# Reshaping a nanobody against a DUF4286 protein

The binder covers a sheet of strands on a DUF4286 domain-containing protein from Sphingobacteriaceae. Hydrophobic and small polar side chains share this surface, which is bordered by loops and a helix.

Target sequence: MLLFNVTVIVEEASAADWLSWMKEVHIPQLMETESFVSHRLLKIVDSPNEGVSYCVQFIAESEEKHQSFLALHEKQFIADIYAKYPNKLVVFSTLMEFVA

Starting nanobody: EVQLVESGGGLVQPGGSLTLSCAASGFTFSTSDMAWYRQAPGKKRELVAGISKDGYPQYMDSVKGRFTISRDNAKNSVYLQMNSLRAEDTAVYYCATITTTVDDDGDYFSFEFLWGQGTLVTVSS

This is the structural model for those sequences.
């Protein structure tokens, strides 16, 4: 089982709009690709950084679906965040495998 | 051991230029997104610029047009070229990345923001 983690650090003035767009538009669009079986959206509390920090986590059950996601969707998902909010945020993405 | 080592800071006059360097080790640099942060006395660290694993840069409005971020995956290094420096750019500058881990069941999540010791930039007439 694999987890695709997307951490976004967004300027305070844009955070509410970004969150609403992510929840209502961008995350649902990614889930429609059927690359992932579940997701969760988390706010990072007590961050030492200025701005608002969020994590979106997507869980994939199979390596085949994950490989398709990397080839077809990951770059566009990240690129659309930047295109919608130019110069307002930075994105960190990490692929993780669950450790037995 | 993960290490980020910043260098290139110093004293410079307003309007001057500096190049900061960050040497990374202990992780797969070529697949990691990287950023520069800065912290002025008494303030939280603020994001300055980021660069994706694919080399695409992003800048916060306060530095856009004056700073350039770049990376060299062969040297495991990130750079910040700072031009047209202003007094408000005075800060300790940190190279940064983020790591996350989850347990086997996904019940435990940890988030770790990693940075080095920092390099001081002072812009003063």
């Amino acid at each position: 089982m694999l987890l695709f983690n997307v951490t976004v650090i967004v300027e305070e003035a844009s955070a509410a709009d970004w969150l609403s767009w992510m929840k209502e538009v961008h995350i649902p669009q990614l889930m429609e690709t059927e690359s992932f079986v579940s997701h969760r959206l988390l706010k990072i509390v007590d961050s030492p950084n200025e701005g608002v920090s969020y994590c979106v986590q997507f869980i994939a059950e199979s390596e085949e679906k994950h490989q398709s996601f990397l080839a077809l969707h990951e770059k566009q998902f990240i690129a659309d965040i930047y295109a919608k909010y130019p110069n307002k945020l930075v994105v960190f993405s990490t692929l993780m495998e669950f450790v037995a | 051991e993960v290490q980020l080592v910043e260098s290139g800071g110093g004293l410079v006059q307003p309007g001057g230029s500096l190049t900061l360097s960050c040497a990374a080790s202990g992780f797969t640099f070529s697949t990691s997104d990287m950023a520069w942060y800065r912290q002025a006395p008494g303030k939280k660290r603020e994001l300055v610029a980021g660069i994706s694993k694919d080399g695409y840069p992003q800048y916060m409005d306060s530095v856009k047009g004056r700073f350039t971020i770049s990376r060299d995956n062969a040297k495991n290094s990130v750079y910040l070229q700072m031009n047209s420096l202003r007094a408000e750019d005075t800060a300790v500058y940190y190279c940064a990345t983020i790591t996350t881990t989850v347990d086997d069941d996904g019940d435990y999540f940890s988030f770790e923001f990693l940075w080095g010791q920092g390099t001081l930039v002072t812009v003063s007439s």

All structures and effects on binding described here come from a model's predictions, and none is measured. Numbering runs sequentially along each chain, without an antibody scheme. Every change is in the binder, and each variant is built on and compared with the current lead, initially the starting nanobody.

## p.Gln58Arg + p.Thr100Ala

Problem: Gln58 in CDR2 rests against target Tyr82, and Thr100 in CDR3 against target Met96. What follows from lengthening one and trimming the other?

Solution: Predicted binding is unchanged, and the current lead stays. Both replacements keep the same partners, suggesting that neither contact requires the original side chain.

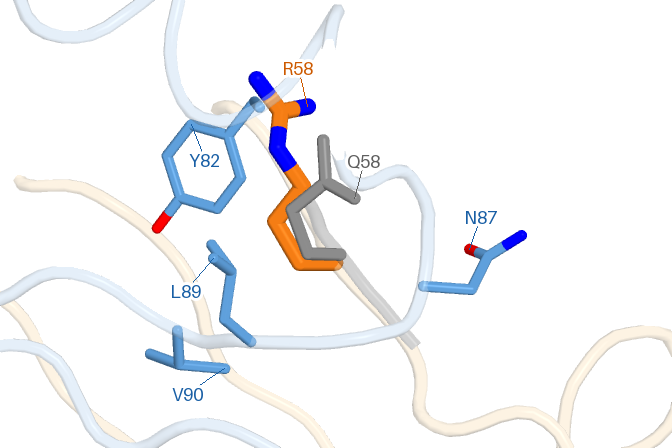
The p.Gln58Arg site, with the old side chain gray, the new one orange, and target Tyr82, Asn87, Leu89 and Val90 blue. Throughout, dashed lines are the polar contacts of just the one model drawn; the text follows the consensus of the predictions, so the two can differ.

## p.Lys53Tyr + p.Gln58Asn

Problem: In CDR2, Lys53 hydrogen-bonds to target Ser93, while Gln58 meets target Tyr82. How do tyrosine and asparagine compare?

Solution: The pair is predicted to be tolerated but is not kept. Tyr53 bonds to target Glu74 instead, Asn58 adds a bond to the target Leu89 backbone, and binder Asp54 gains a salt bridge with target Lys75. Gains may offset losses.

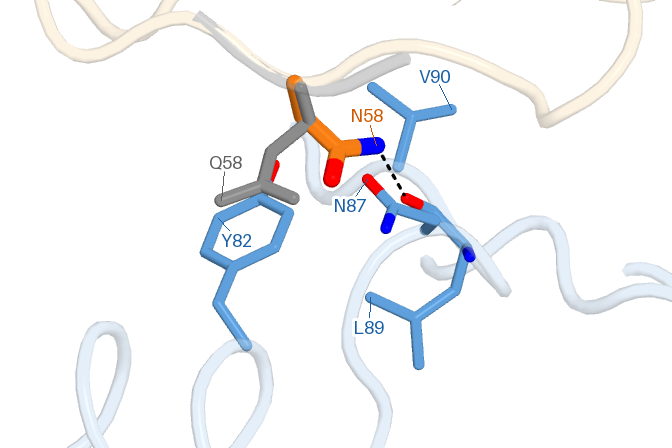
The p.Gln58Asn change beside target Tyr82, Asn87, Leu89 and Val90.

## p.Asp33Ile + p.Asp104Glu

Problem: Asp33 in CDR1 contacts target Phe92 and hydrogen-bonds to the target Ser93 backbone. Asp104 in CDR3 touches target Val99 and Ala100. What if one turns hydrophobic and the other grows?

Solution: This is predicted to destabilize the complex and is dropped. No reliable pose emerges. Isoleucine cannot offer a side-chain hydrogen bond, a plausible cost, though either change could contribute.

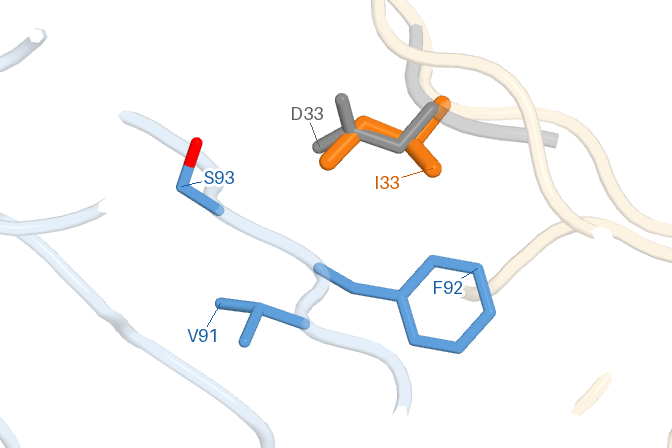
The p.Asp33Ile change beside target Val91, Phe92 and Ser93.

## p.Lys53Thr + p.Ala96Lys

Problem: Lys53 bonds to target Ser93, and Ala96 in CDR3 grazes target Phe92. What happens with threonine at 53 and lysine at 96?

Solution: Predicted binding is reduced, so the current lead stands. The new contacts are uncertain. Threonine may fall short of its partner, or a long, charged lysine may fit poorly in alanine's space.

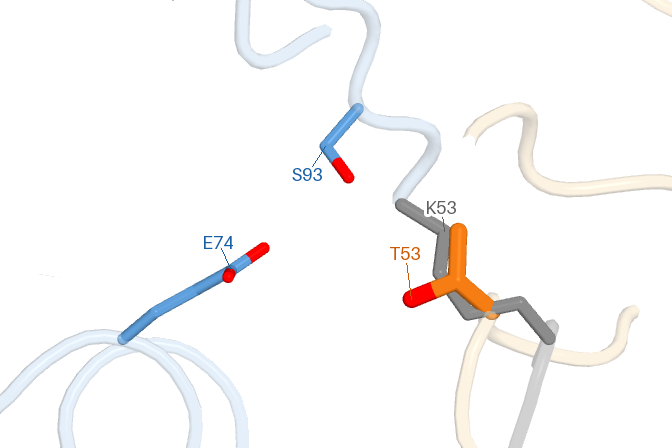
The p.Lys53Thr change with target Glu74 and Ser93.

## p.Asp105Glu

Problem: Asp105 in CDR3 only brushes target Phe98. Does a longer acid matter?

Solution: The variant is level by the score and is set aside. Glu105 finds no lasting partner, so its charge probably faces solvent.

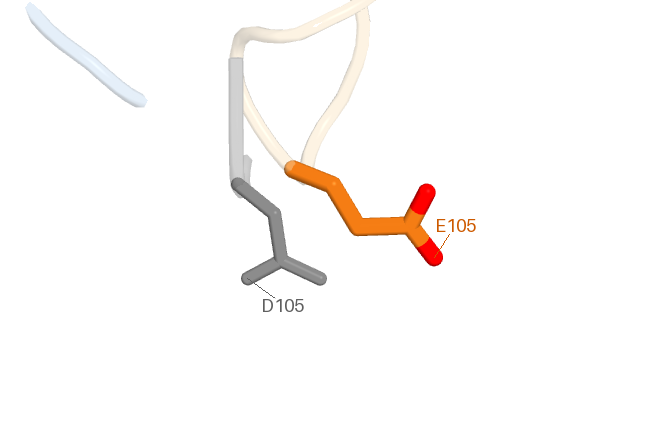
The p.Asp105Glu change, with no target residue near enough to draw.

## p.Ile98Trp + p.Phe111Val

Problem: In CDR3, Ile98 lies against target Thr7 and Phe92, and Phe111 against target Thr7 and Ile44. What does redistributing their bulk do?

Solution: It is expected to reduce affinity, and neither change is kept. The binder cannot be placed with confidence. Tryptophan may crowd the sheet, valine may leave a gap, or both.

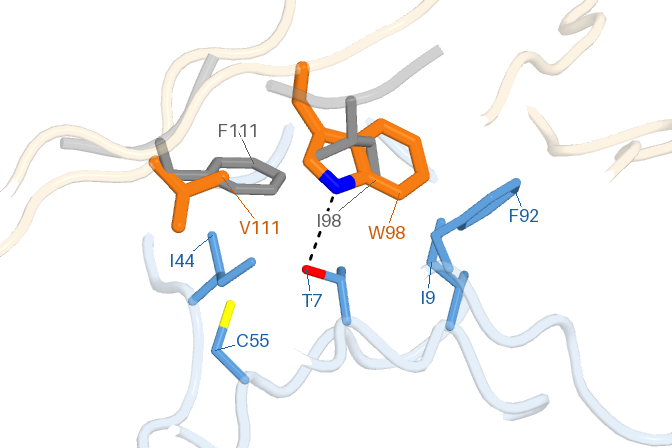
The p.Ile98Trp + p.Phe111Val changes among target Thr7, Ile9, Ile44, Cys55 and Phe92.

## p.Gly106Arg

Problem: The backbone of Gly106 in CDR3 hydrogen-bonds to target Arg40. How does a large, positive side chain fare here?

Solution: Arginine is predicted to be tolerated, without displacing the current lead. It leans on target Phe98, perhaps compensating for the backbone bond, which disappears.

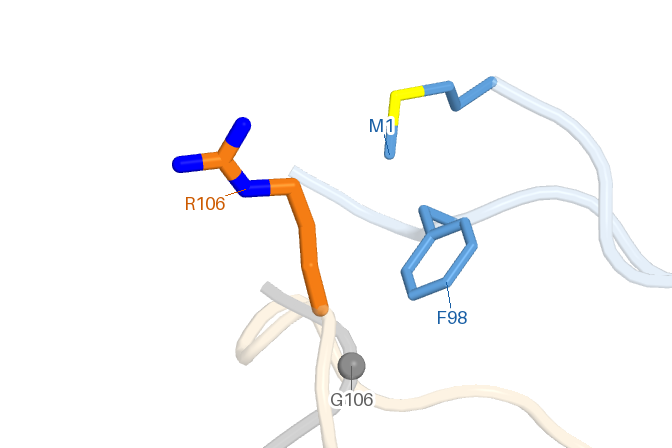
The p.Gly106Arg change near target Met1 and Phe98.

## p.Asp33Leu + p.Gly50Ala

Problem: Asp33 engages target Phe92 and Ser93, while Gly50 in CDR2 just reaches target Val90. What comes of making both more hydrophobic?

Solution: The variant is inferior by the score and is discarded. Its pose is unresolved. Losing aspartate's hydrogen bond is again a possible cause, although alanine's added methyl could also crowd the interface.

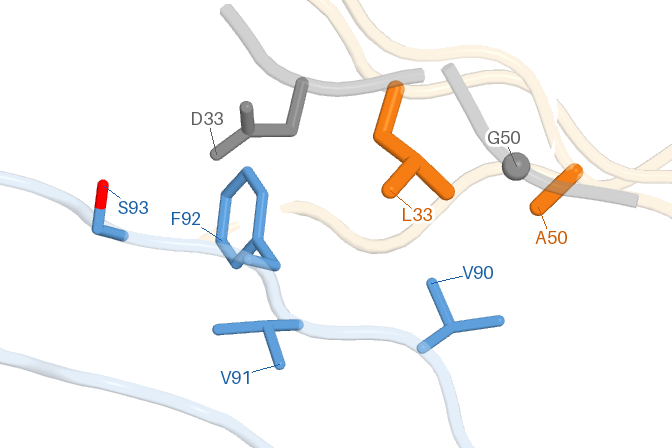
The p.Asp33Leu + p.Gly50Ala changes along target Val90, Val91, Phe92 and Ser93.

## p.Asp54Phe + p.Thr97Arg

Problem: Asp54 in CDR2 has marginal contact with target Lys75, as does Thr97 in CDR3 with target Phe92. What do larger residues bring?

Solution: Predicted binding is unchanged, and neither is adopted. Phe54 settles against target Glu74 and Lys75, but Arg97 has no stable partner and binder Lys53 loses its bond to the target Ser93 backbone. These effects may cancel.

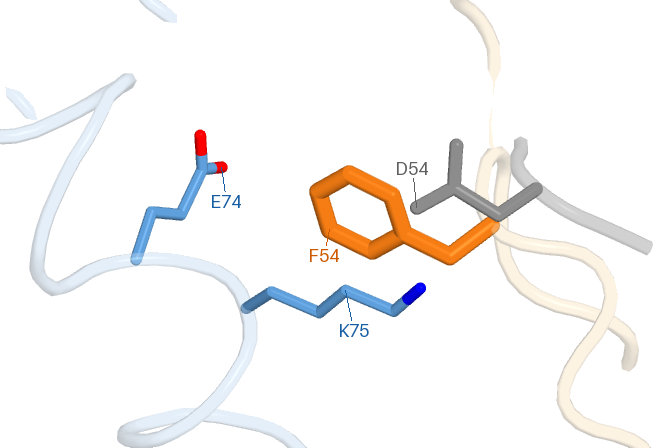
The p.Asp54Phe change beside target Glu74 and Lys75.

## p.Val102Trp

Problem: Val102 in CDR3 touches target Leu3 and Phe98. How does a broad aromatic ring compare?

Solution: Little effect on affinity is expected, so valine stays. Trp102 retains target Phe98, while binder Phe109 takes over target Leu3. The bulk seems to rearrange contacts without a net benefit.

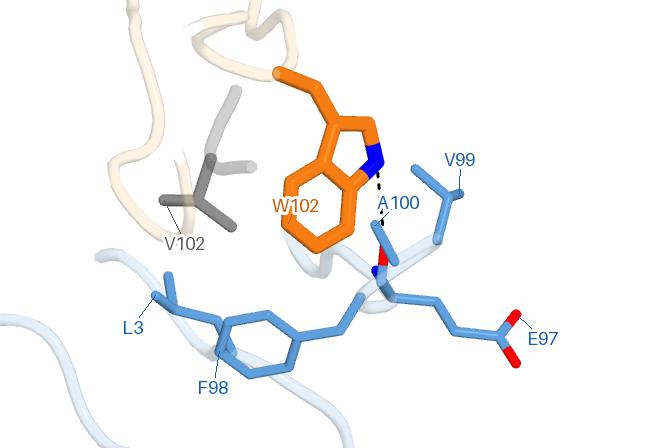
The p.Val102Trp change among target Leu3, Glu97, Phe98, Val99 and Ala100.

## p.Asp104Met + p.Phe109Ile

Problem: In CDR3, Asp104 meets target Val99 and Ala100, and Phe109 covers target Leu42, Cys55 and Gln57. What if the charge and the ring go?

Solution: The variant ties by the score and is not retained. Met104 keeps only target Ala100, and Ile109 only target Gln57. The contacts do not explain why this costs so little.

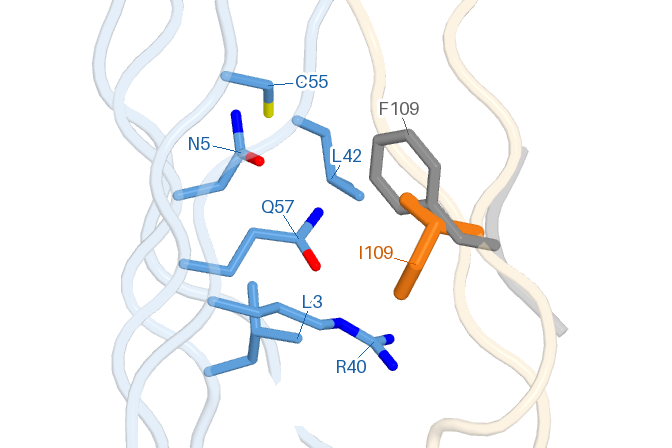
The p.Phe109Ile change facing target Arg40, Leu42, Cys55 and Gln57.

## p.Tyr59Ser

Problem: Tyr59 in CDR2 makes glancing contact with target Asn87. What does a small polar residue do in its place?

Solution: Predicted binding is greatly improved, and this becomes the current lead. The Ser59 backbone hydrogen-bonds to target Asn87, and binder Asp61 gains a backbone-to-backbone bond with the same residue. Since the binder makes these bonds through its main chain, removing the ring probably lets this segment settle against the target loop.

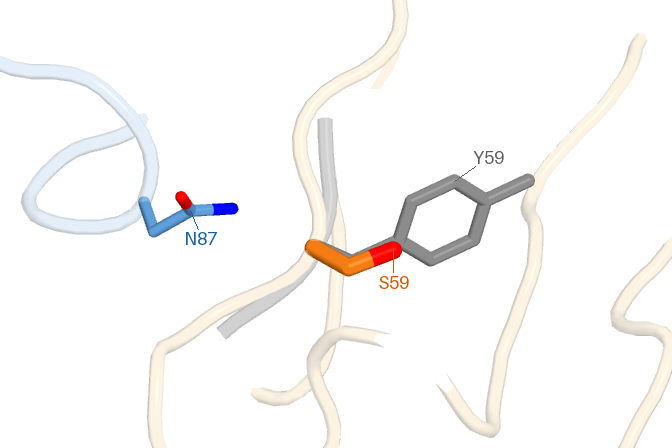
The p.Tyr59Ser change beside target Asn87.

## p.Tyr56Thr

Problem: Tyr56 in CDR2 lies against target Ala79 and Tyr82. What follows from removing this ring too?

Solution: Threonine is predicted to be tolerated but is not carried forward. It makes no persistent target contact, suggesting that the ring contributes little overall.

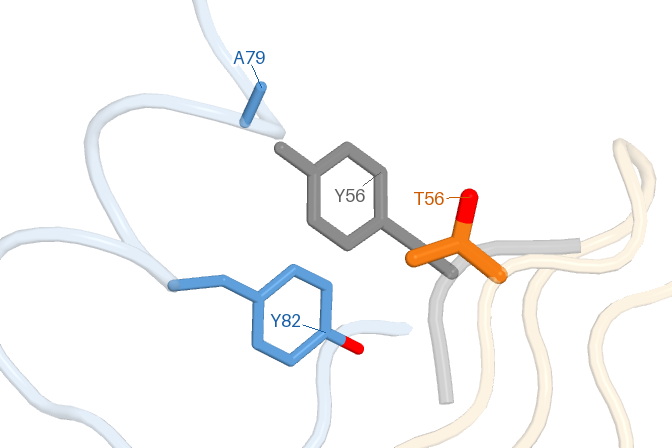
The p.Tyr56Thr change near target Ala79 and Tyr82.

## p.Ser52Gln + p.Phe111Ile

Problem: Ser52 in CDR2 scarcely reaches target Tyr82, while Phe111 contacts target Thr7 and Ile44. How do a longer amide and a branched hydrocarbon fare?

Solution: Together they are predicted to stabilize the complex, and both enter the current lead. Gln52 rests on target Tyr82, and Ile111 fits against target Ile44 and Cys55. Longer reach or a snugger hydrophobic fit could be responsible, but neither change is tested alone.

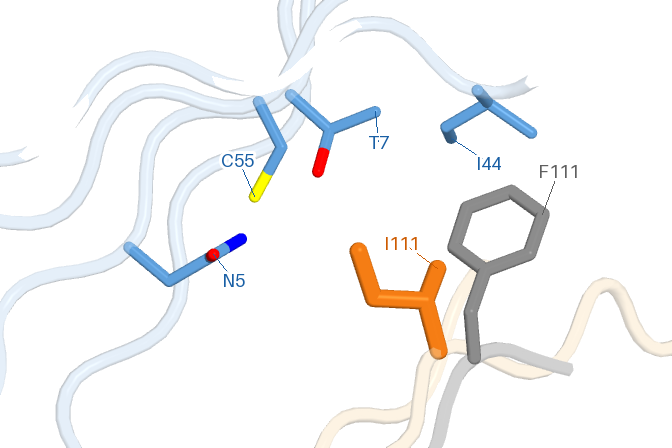
The p.Phe111Ile change among target Asn5, Thr7, Ile44 and Cys55.

## p.Thr100Glu + p.Asp104Leu

Problem: Thr100 touches target Met96. Asp104 now shares a backbone bond with target Val99 and contacts target Ala100. What if 100 becomes acidic and 104 hydrophobic?

Solution: Predicted binding is unchanged, leaving the current lead in place. Glu100 adds hydrogen bonds to target Asn5 and Thr94, while Leu104 almost loses contact. That loss, or the cost of stripping water from glutamate, may cancel the gain.

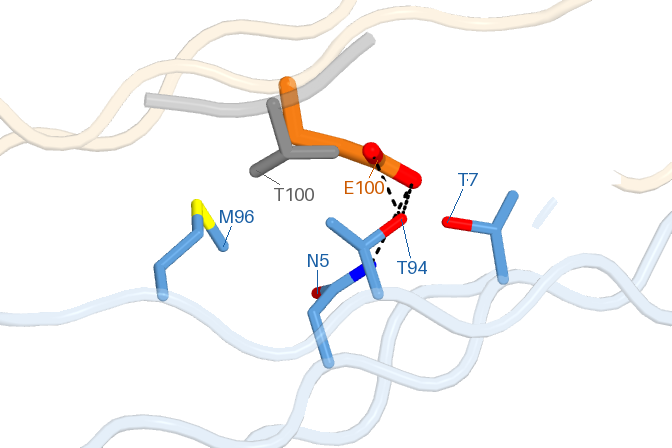
The p.Thr100Glu change with target Asn5, Thr7, Thr94 and Met96.

## p.Thr100Val + p.Gly106Val

Problem: Thr100 meets target Met96, and the Gly106 backbone bonds to target Arg40. What does valine do at both sites?

Solution: The pair is expected to enhance affinity and joins the current lead. Val100 contacts target Asn5 and Met96, Val106 has no regular partner, and binder Phe113 reaches target Ile44. Exchanging threonine's hydroxyl for a methyl may suit the methionine, and replacing glycine may stiffen CDR3, but their shares cannot be separated.

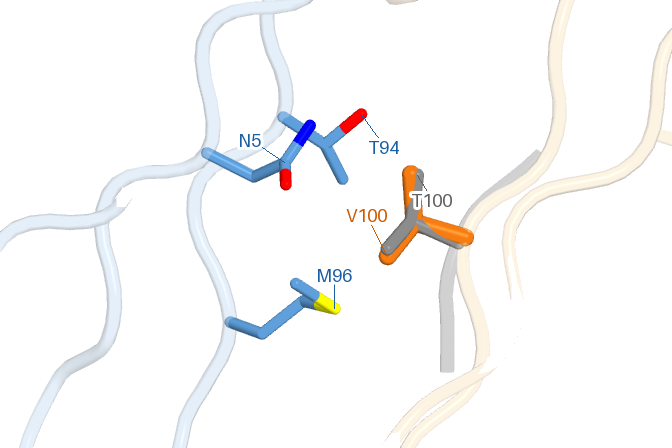
The p.Thr100Val change with target Asn5, Thr94 and Met96.

## p.Asp33Arg

Problem: Asp33 still touches target Phe92 and bonds to the target Ser93 backbone. What does reversing its charge do?

Solution: Arginine is predicted to be severely damaging and is rejected. No dependable pose is available, but this change isolates position 33. Alongside the isoleucine and leucine variants, it suggests that the target strand favors a short hydrogen-bond acceptor here.

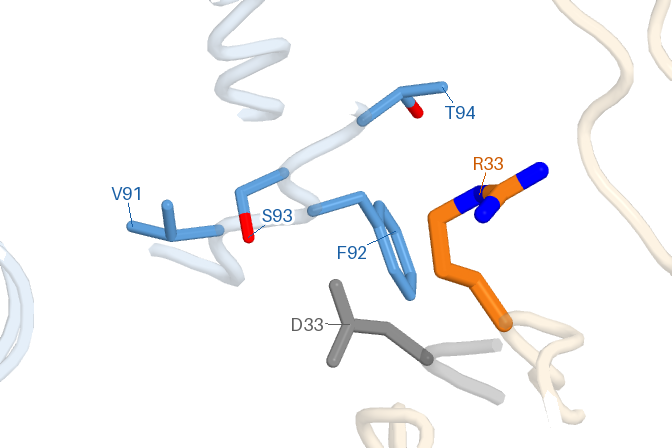
The p.Asp33Arg change along target Val91, Phe92, Ser93 and Thr94.

## p.Lys53Phe + p.Gln58Phe

Problem: Lys53 bonds to target Ser93, and Gln58, beside target Tyr82, now hydrogen-bonds to target Asn87. How does phenylalanine serve at both positions?

Solution: Predicted binding is sharply reduced, and the current lead stands. Phe53 only skims target Lys75, while Phe58 contacts target Tyr82 and Val90. The old hydrogen bonds vanish, as does that from binder Ser59 to target Asn87, although binder Asp61 gains one there. Since both positions accept substitutions in earlier variants, disturbing the since-formed network around target Asn87 is a plausible cause.

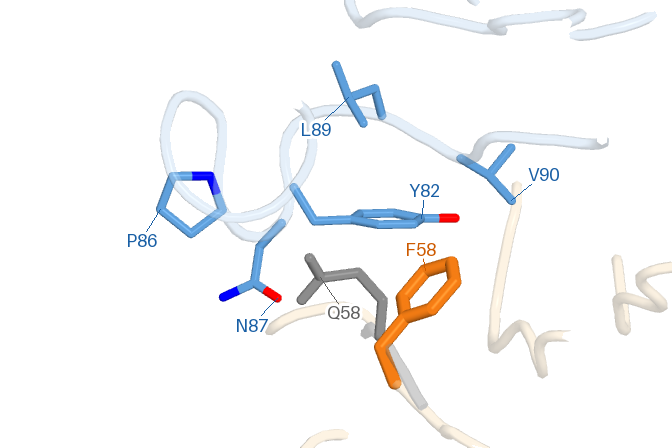
The p.Gln58Phe change among target Tyr82, Pro86, Asn87, Leu89 and Val90.

## The resulting design

The best design carries p.Ser52Gln + p.Tyr59Ser + p.Thr100Val + p.Gly106Val + p.Phe111Ile. It is far superior to the start by the score, and its interface is confidently predicted.

Final sequence: EVQLVESGGGLVQPGGSLTLSCAASGFTFSTSDMAWYRQAPGKKRELVAGIQKDGYPQSMDSVKGRFTISRDNAKNSVYLQMNSLRAEDTAVYYCATITVTVDDDVDYFSIEFLWGQGTLVTVSS

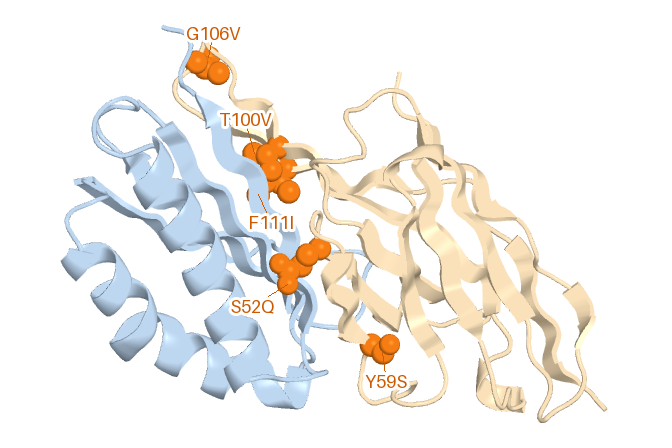
The whole final complex, with the target pale blue, the binder pale orange, and side chains that differ from the start as orange spheres.

## What this target wants

The predictions favor hydrophobic coverage of the sheet: binder Ile98 on target Thr7 and Phe92, Val100 on target Met96, Ile111 on target Cys55, and Phe113 on target Ile9 and Ile44. Alongside, they favor short, polar Asp33 bonding to the target Ser93 backbone.

At the rim, they favor a small residue at binder position 59, with Gln58 and the backbones of Ser59 and Asp61 bonding to target Asn87, and Gln52 reaching target Tyr82. Framework Lys44 and Arg45 hold the target loop around Asn49, though no variant tests them. Binder positions 102 and 104 to 106 appear permissive.

The predictions argue against arginine at binder position 33. With less certainty, because the changes come in pairs, they also discourage hydrophobic residues there, large side chains at 96 or 98, and phenylalanine at both 53 and 58.